# Designing a minibinder for a DUF4248 protein

The target is a DUF4248 domain-containing protein from Cytophagales.

Target sequence: MKRWGVRMCTYKDLCALYGVSYKIIKQQLKPFEKEIGEKHGNFFSILQVIKIFEFLGEPSEIEIIYPVGYRPARVNHSPNTQ

Starting minibinder: HLTRARGLEIVDAVNRRRREEGVKYPITYNFANIEDPEELRRRLHRNLRAMARSPEGLATEEQVERILREMDRAFDRILQ

Predicted starting complex, target first:
Amino acid sequence: MKRWGVRMCTYKDLCALYGVSYKIIKQQLKPFEKEIGEKHGNFFSILQVIKIFEFLGEPSEIEIIYPVGYRPARVNHSPNTQ
Amino acid sequence: HLTRARGLEIVDAVNRRRREEGVKYPITYNFANIEDPEELRRRLHRNLRAMARSPEGLATEEQVERILREMDRAFDRILQ
């Protein structure tokens, strides 16, 4: 499984992580633009990327590695038991 | 509780009602990967409410409430 450390990234990076077009990712982020804030040039900061993962869910098939000391709102990933 | 098939049913129900309401900002199908139904519900709520809180008026509160009721009905059917 590929591992991806949370870092500053561009829209192109987000498209690659999620496997979707730029149009789709912009549409999905539109409701959260104020909460995400302005990019720094062409880059989302680490905090902005963490918020994006909260709003859109983490990308599939990639293990996301969060920086030490960052405590995002936890997605409960506990395995489902029957 | 949720299989991927059931998660997809819920996200599809939300997106279908969203389209019927004319709201053009889709809910991500990545949420179908969430196995905890309470977590899925919280994520869908947060996303839909953000549309109504947007200063650009991406959806009205009334549209969001109708979509949320459809979501809740889908959860009720699927969970018991």

All structures and effects on binding described here are computed predictions, not measurements.

## 1. N30P

What is the verdict on N30P? Asn30 sits in the binder's second helix, and its partners are unknown because the starting design has no reliable placement on the target.

Unfavourable: predicted binding goes down. The proline variant cannot be placed reliably either, so there are no contacts to explain the drop.

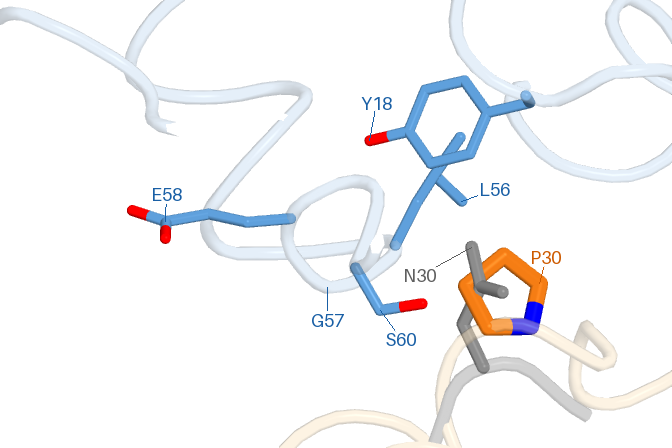
N30P near target Tyr18, Leu56, Gly57 and Ser60, with the old side chain gray, the new one orange and target residues blue. Each close-up shows one of several predicted models, with close polar atoms joined by dashes; the text counts only contacts that most of the models share.

## 2. N47D

In which direction does N47D push binding? It puts a negative charge on the binder's third helix, where Asn47 has no established partner.

Downward, by prediction. Aspartate keeps the shape of asparagine but loses its side-chain hydrogen-bond donor. With the complex still uncertain, we cannot tell whether that matters.

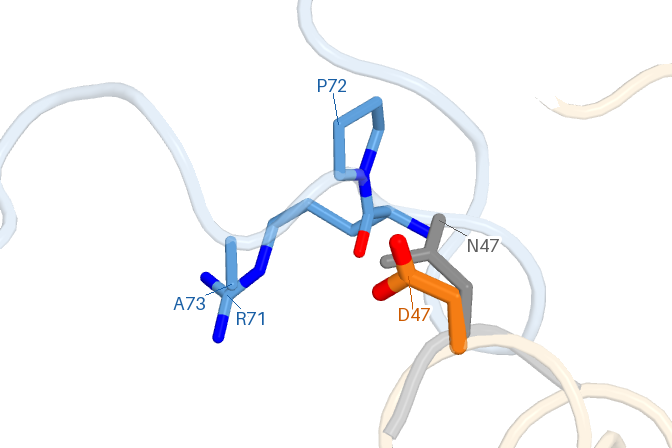
N47D with the designs superimposed, near target Arg71, Pro72 and Ala73.

## 3. E39S

Does E39S improve or spoil binding? Binder Glu39, early in the third helix, has no known contacts either.

It is predicted to spoil it. Trading the acid for a small polar group leaves the docking unresolved.

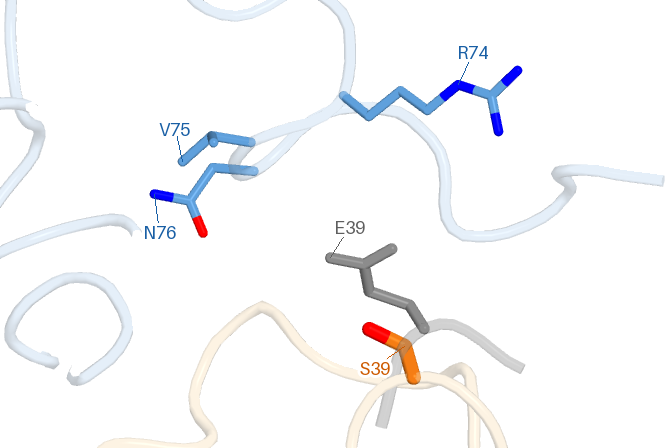
E39S near target Arg74, Val75 and Asn76.

## 4. R43W+L58V

How would you judge R43W+L58V? Binder Arg43 lies in the third helix and Leu58 in the following loop, neither with a dependable contact.

Unfavourably: computed binding falls. No convincing complex emerges, and the effect of the bulky tryptophan cannot be separated from that of the shorter valine.

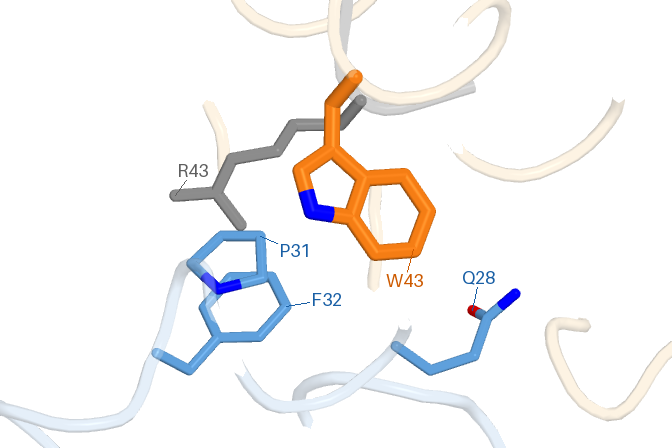
R43W with the designs superimposed, near target Gln28, Pro31 and Phe32.

## 5. F31R

Which way does F31R move binding? It replaces an aromatic ring in the binder's second helix, partners unknown, with a long, positively charged side chain.

Down, in the prediction. The binder's position remains too uncertain to suggest why.

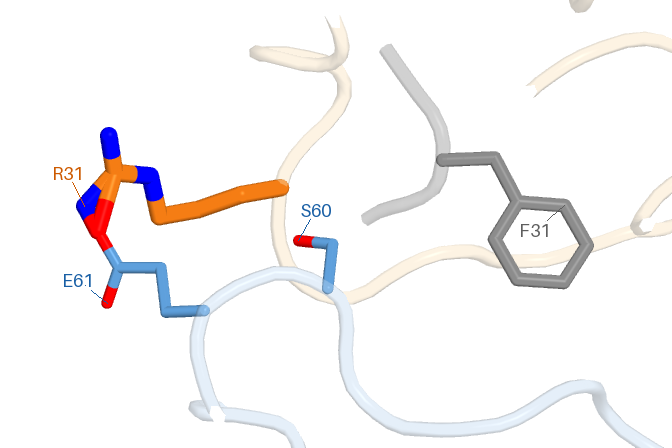
F31R with the designs superimposed, near target Ser60 and Glu61.

## 6. E39L

Does E39L help or hurt? Binder Glu39, still without an identifiable partner, becomes hydrophobic this time.

It is expected to hurt, and the binder again finds no definite site. Both serine and leucine do worse than glutamate here, for reasons the structures do not reveal.

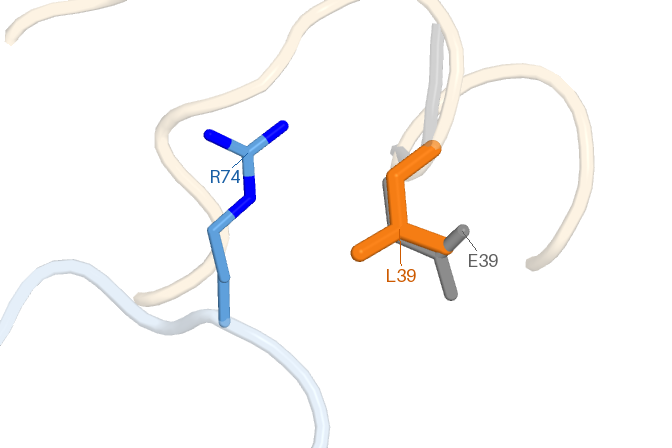
E39L with the designs superimposed, near target Arg74.

## 7. R43A+R46Q

What is your call on R43A+R46Q? It removes neighbouring positive charges from one face of the binder's third helix, where no contacts can be assigned.

Unfavourable: modelled binding declines. The docking stays ambiguous, and neither substitution can be blamed individually.

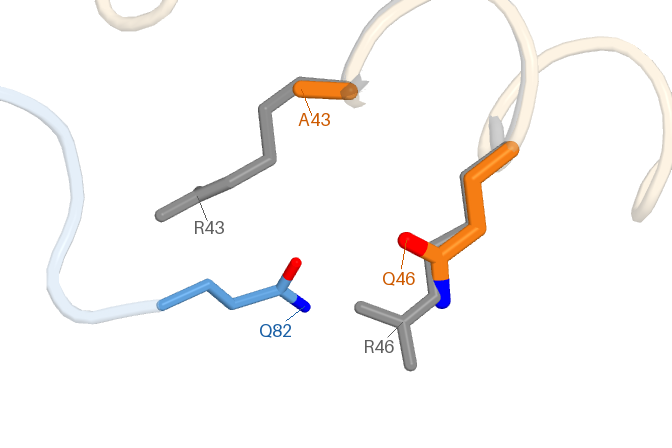
R43A+R46Q with the designs superimposed, near target Gln82.

## 8. F31L+M51Q

Where does F31L+M51Q take binding? Binder Phe31 is in the second helix and Met51 in the third, both hydrophobic and without established partners.

Upward: predicted binding improves, and the binder settles into a defined position. Its Leu31 packs against target Leu56 and Gly57, while its Gln51 rests on target Pro31.

Leucine may fit beside the exposed glycine backbone better than a rigid ring does, and glutamine may suit a partly exposed contact, but the pair shares the credit. This variant becomes the current lead.

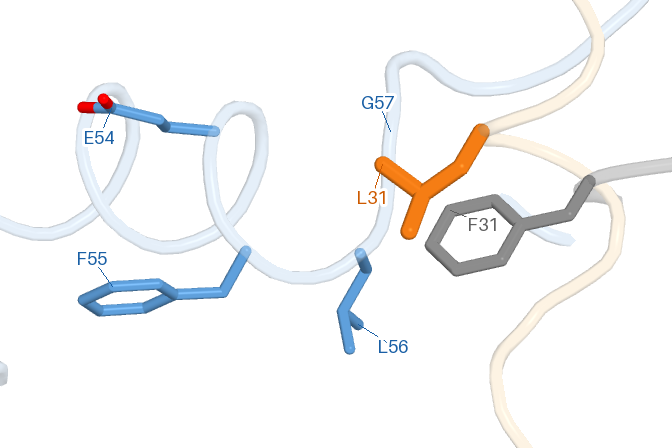
F31L near target Glu54, Phe55, Leu56 and Gly57.

## 9. A50I

Does A50I strengthen or weaken binding? In the current lead, Ala50 on the third helix sits against target Phe32.

It weakens predicted binding sharply, and the defined docking is lost. Extra hydrophobic surface can help beside a phenylalanine, but only where there is room. Branched isoleucine probably holds the helix away from the target.

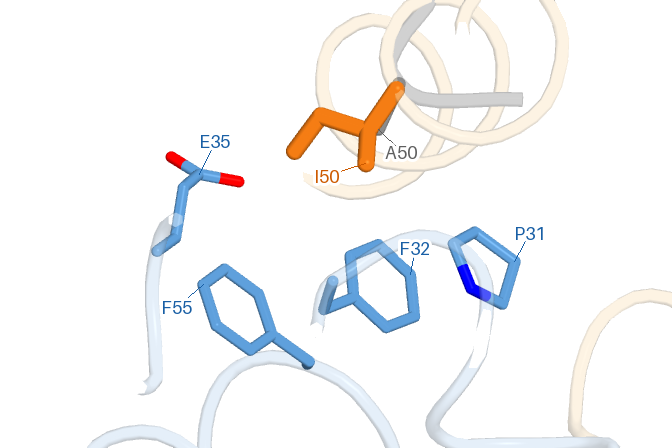
A50I with the designs superimposed, near target Pro31, Phe32, Glu35 and Phe55.

## 10. L31Y+R43V

How does L31Y+R43V rate? Binder Leu31 touches target Leu56 and Gly57. Binder Arg43 lies against target Glu54 and hydrogen-bonds to its backbone.

Very unfavourably: computed binding plunges, leaving no trustworthy complex. Tyrosine may crowd the leucine's site, and valine has no side-chain donor for the hydrogen bond. Either or both could be responsible.

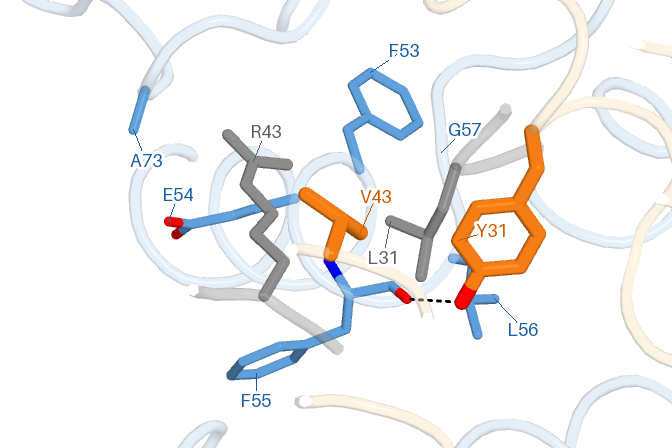
L31Y+R43V near target Phe53, Glu54, Leu56 and Gly57.

## 11. R43N

In which direction does R43N send binding? It puts a shorter, neutral polar residue in place of the binder arginine that contacts target Glu54.

Steeply downward, by prediction, with no stable placement left. Asparagine can donate hydrogen bonds, but it probably cannot reach the target backbone, and it offers no charge to complement the glutamate.

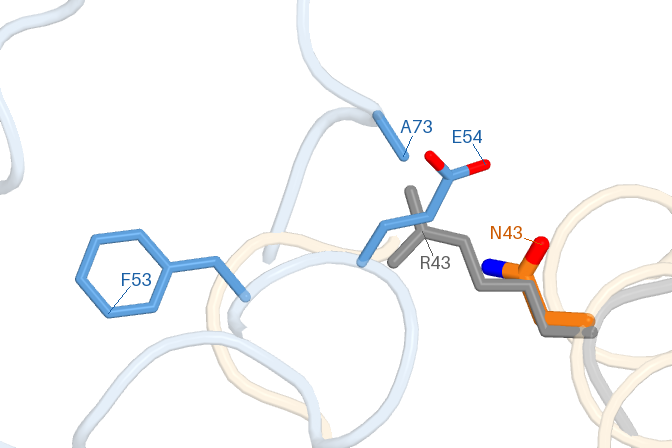
R43N with the designs superimposed, near target Phe53, Glu54 and Ala73.

## 12. R43K

Is R43K a help or a hindrance? Lysine keeps the positive charge and much of the length of binder Arg43, which hydrogen-bonds to the backbone of target Glu54.

It is predicted to be a major hindrance, and the docking becomes uncertain. Charge alone appears insufficient. Together with the asparagine result, this suggests a need for arginine's reach and its flat guanidinium group, which donates hydrogen bonds in several directions.

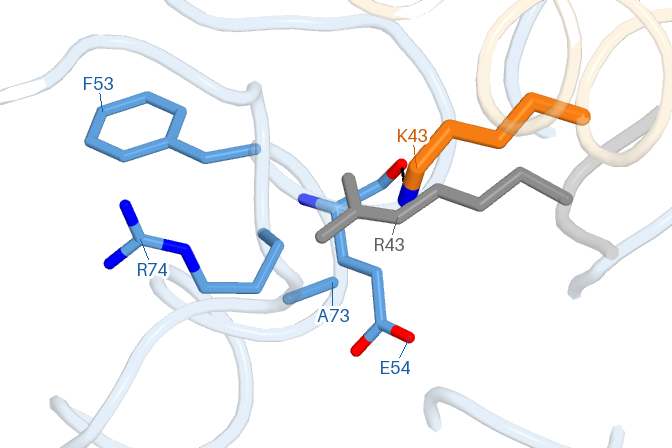
R43K near target Phe53, Glu54, Ala73 and Arg74.

## 13. R4Y

What verdict would you give R4Y? Arg4, in the binder's first helix, only grazes target Asn76.

Strongly unfavourable: modelled binding drops, and the binder no longer has a clear site. So faint a contact does not explain so large a loss.

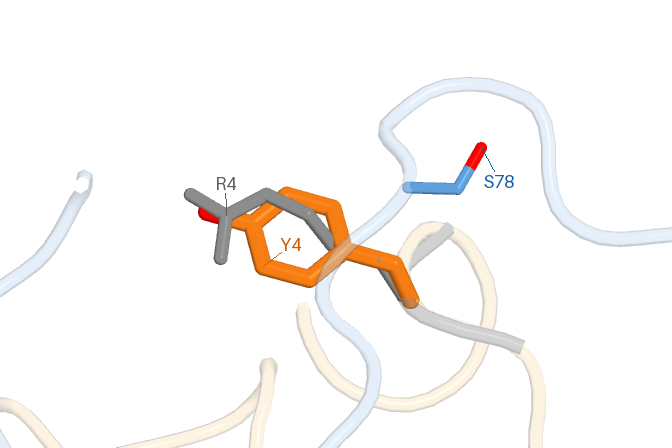
R4Y with the designs superimposed, near target Ser78.

## 14. E56Y

Which way does E56Y shift binding? Binder Glu56, in the loop after the third helix, lies against target Lys30 and forms a salt bridge with it, but is also close to the like-charged target Glu33.

Far downward, in the prediction, and the complex loses definition. The salt bridge is probably worth more than relief from the nearby repulsion, though tyrosine's bulk may also contribute.

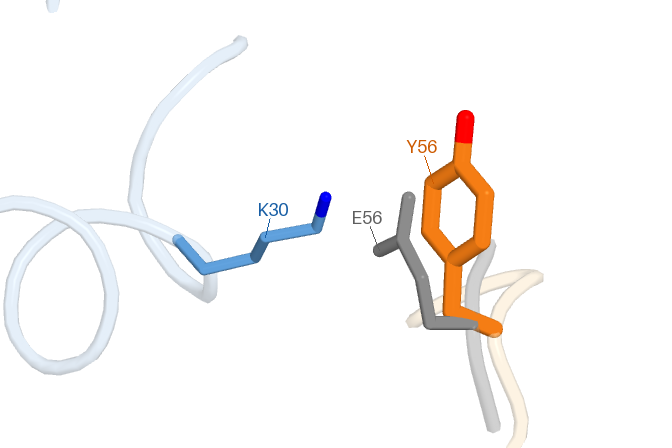
E56Y with the designs superimposed, near target Lys30.

## 15. N47L

Does N47L improve or spoil binding? In the current lead, Asn47 packs against target Phe32 and hydrogen-bonds to the backbone of target Phe55.

It is expected to spoil it badly, with no credible docking remaining. Leucine is similar in size, but its side chain cannot make that bond. Even among aromatic residues, this spot seems to need a donor. Aspartate lacks one too, although it was tested before the binder had a defined site.

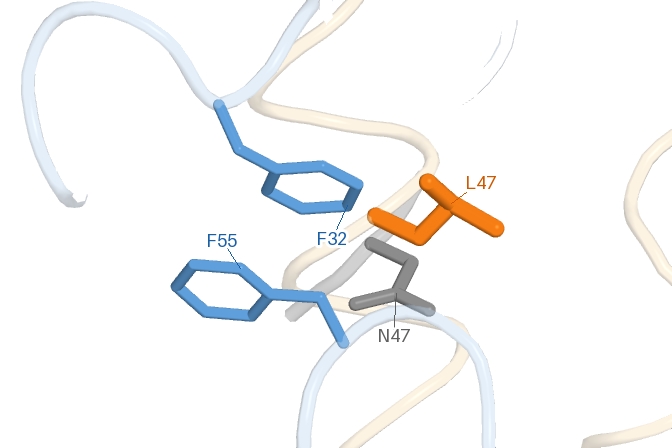
N47L near target Phe32 and Phe55.

## 16. N30P

What is the verdict on N30P in the current lead? Here binder Asn30 touches target Tyr18 and Gly57, and hydrogen-bonds to target Ser60 and the backbone of target Glu58.

Favourable: predicted binding goes up, and the substitution is kept. Pro30 retains the packing against Tyr18 and Gly57. It gives up the hydrogen bonds, but binder Asn33 takes over the link to Ser60.

Proline often suits the start of a helix, and its ring packs well against aromatics. The same substitution hurt the starting design, so its benefit probably depends on the docking that came with F31L+M51Q.

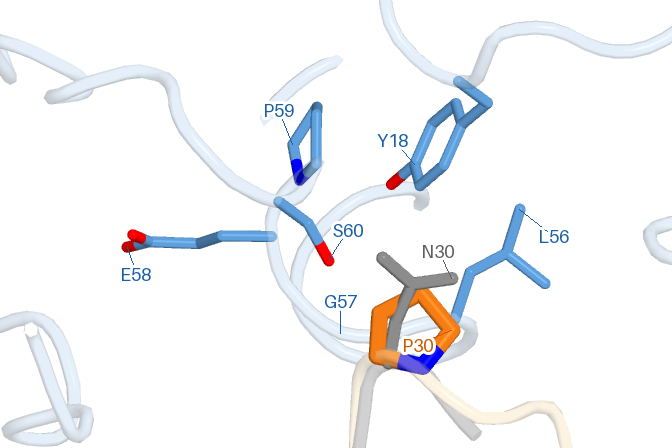
N30P near target Tyr18, Gly57, Glu58 and Ser60.

## 17. L58I

In which direction does L58I push binding? Binder Leu58, in the loop after the third helix, rests against target Pro31.

Strongly upward, by prediction, making this variant the current lead. Ile58 touches the same proline, and the contact changes appear elsewhere. Binder Arg43 gains a hydrogen bond to the backbone of target Phe53 and a salt bridge with target Glu58. Binder Arg46 now packs against target Glu54, while binder Tyr25 loses touch with target Gln27.

Isoleucine's different shape may reseat the third helix. Valine is also branched near the backbone, but it was tried only with R43W in the starting design, so it offers no fair comparison.

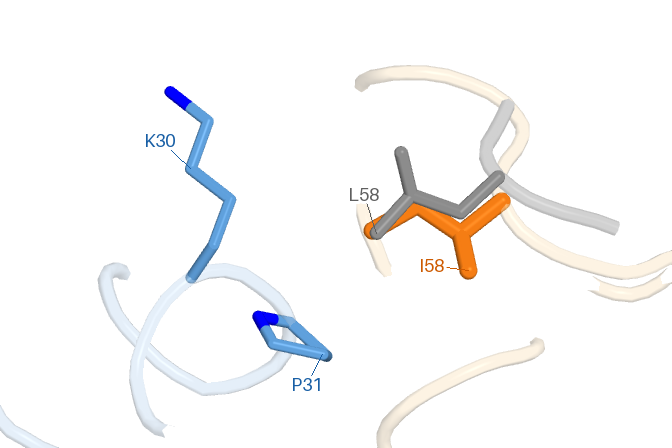
L58I near target Lys30 and Pro31.

## 18. N33A+E35A

Does N33A+E35A help or hurt? Binder Asn33, in the second helix, hydrogen-bonds to target Ser60. Binder Glu35, in the next loop, just brushes target Val75.

It hurts predicted binding severely, and the binder can no longer be placed with confidence. Losing the bond to Ser60 is a plausible cause, but the paired substitution cannot establish that.

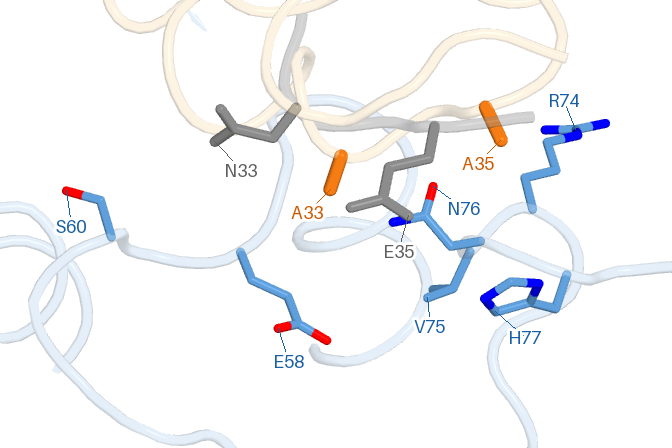
N33A+E35A near target Glu58, Ser60, Arg74 and Val75.

## The resulting design

The best design is variant 17, carrying N30P+F31L+M51Q+L58I. It has a confidently modelled interface and is predicted to bind far better than the starting design.

Its sequence: HLTRARGLEIVDAVNRRRREEGVKYPITYPLANIEDPEELRRRLHRNLRAQARSPEGIATEEQVERILREMDRAFDRILQ

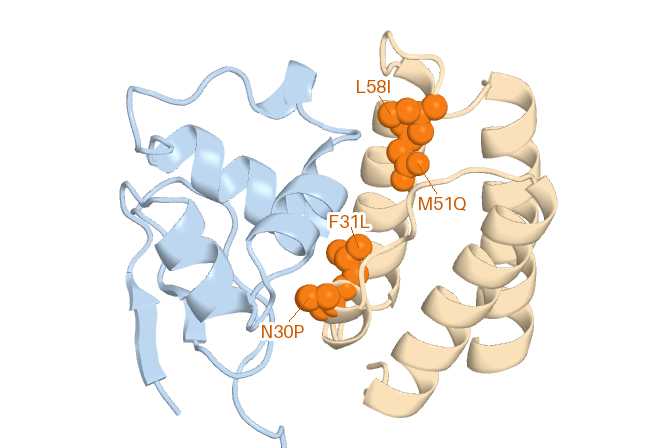
The whole complex, with the target pale blue, the binder pale orange and the side chains that differ from the start as orange spheres.

## What this target wants from a binder

The predictions favor a binder whose third helix lies across target Phe32, Glu54 and Phe55. That helix does best with arginine at 43 to reach the backbone of target Phe53 and Glu54, asparagine at 47 to bond to the backbone of target Phe55, and a small alanine at 50 against the aromatic rings.

Compact side chains supply much of the remaining packing. Binder Pro30 and Leu31 cover target Tyr18, Leu56 and Gly57, while binder Gln51 and Ile58 meet target Pro31. Leu31 and Gln51 were introduced only as a pair. Binder Asn33 adds a hydrogen bond to target Ser60. Binder Tyr25, Thr28 and Pro55 also make contact but were never varied.

The modelled interface also pairs opposite charges. Binder Arg42, Arg43 and Arg46 form salt bridges with target Glu54, and Arg43 also reaches target Glu58. Binder Arg53 pairs with target Glu35, and binder Glu56 with target Lys30, although Arg42 and Arg53 are untested.

On the binder, the predictions argue against added bulk at 50, a hydrophobic replacement at 47, loss of the acid at 56, and even lysine at 43. They also urge caution with seemingly peripheral residues such as Arg4, and favor retesting a discarded substitution once the binder has a defined site.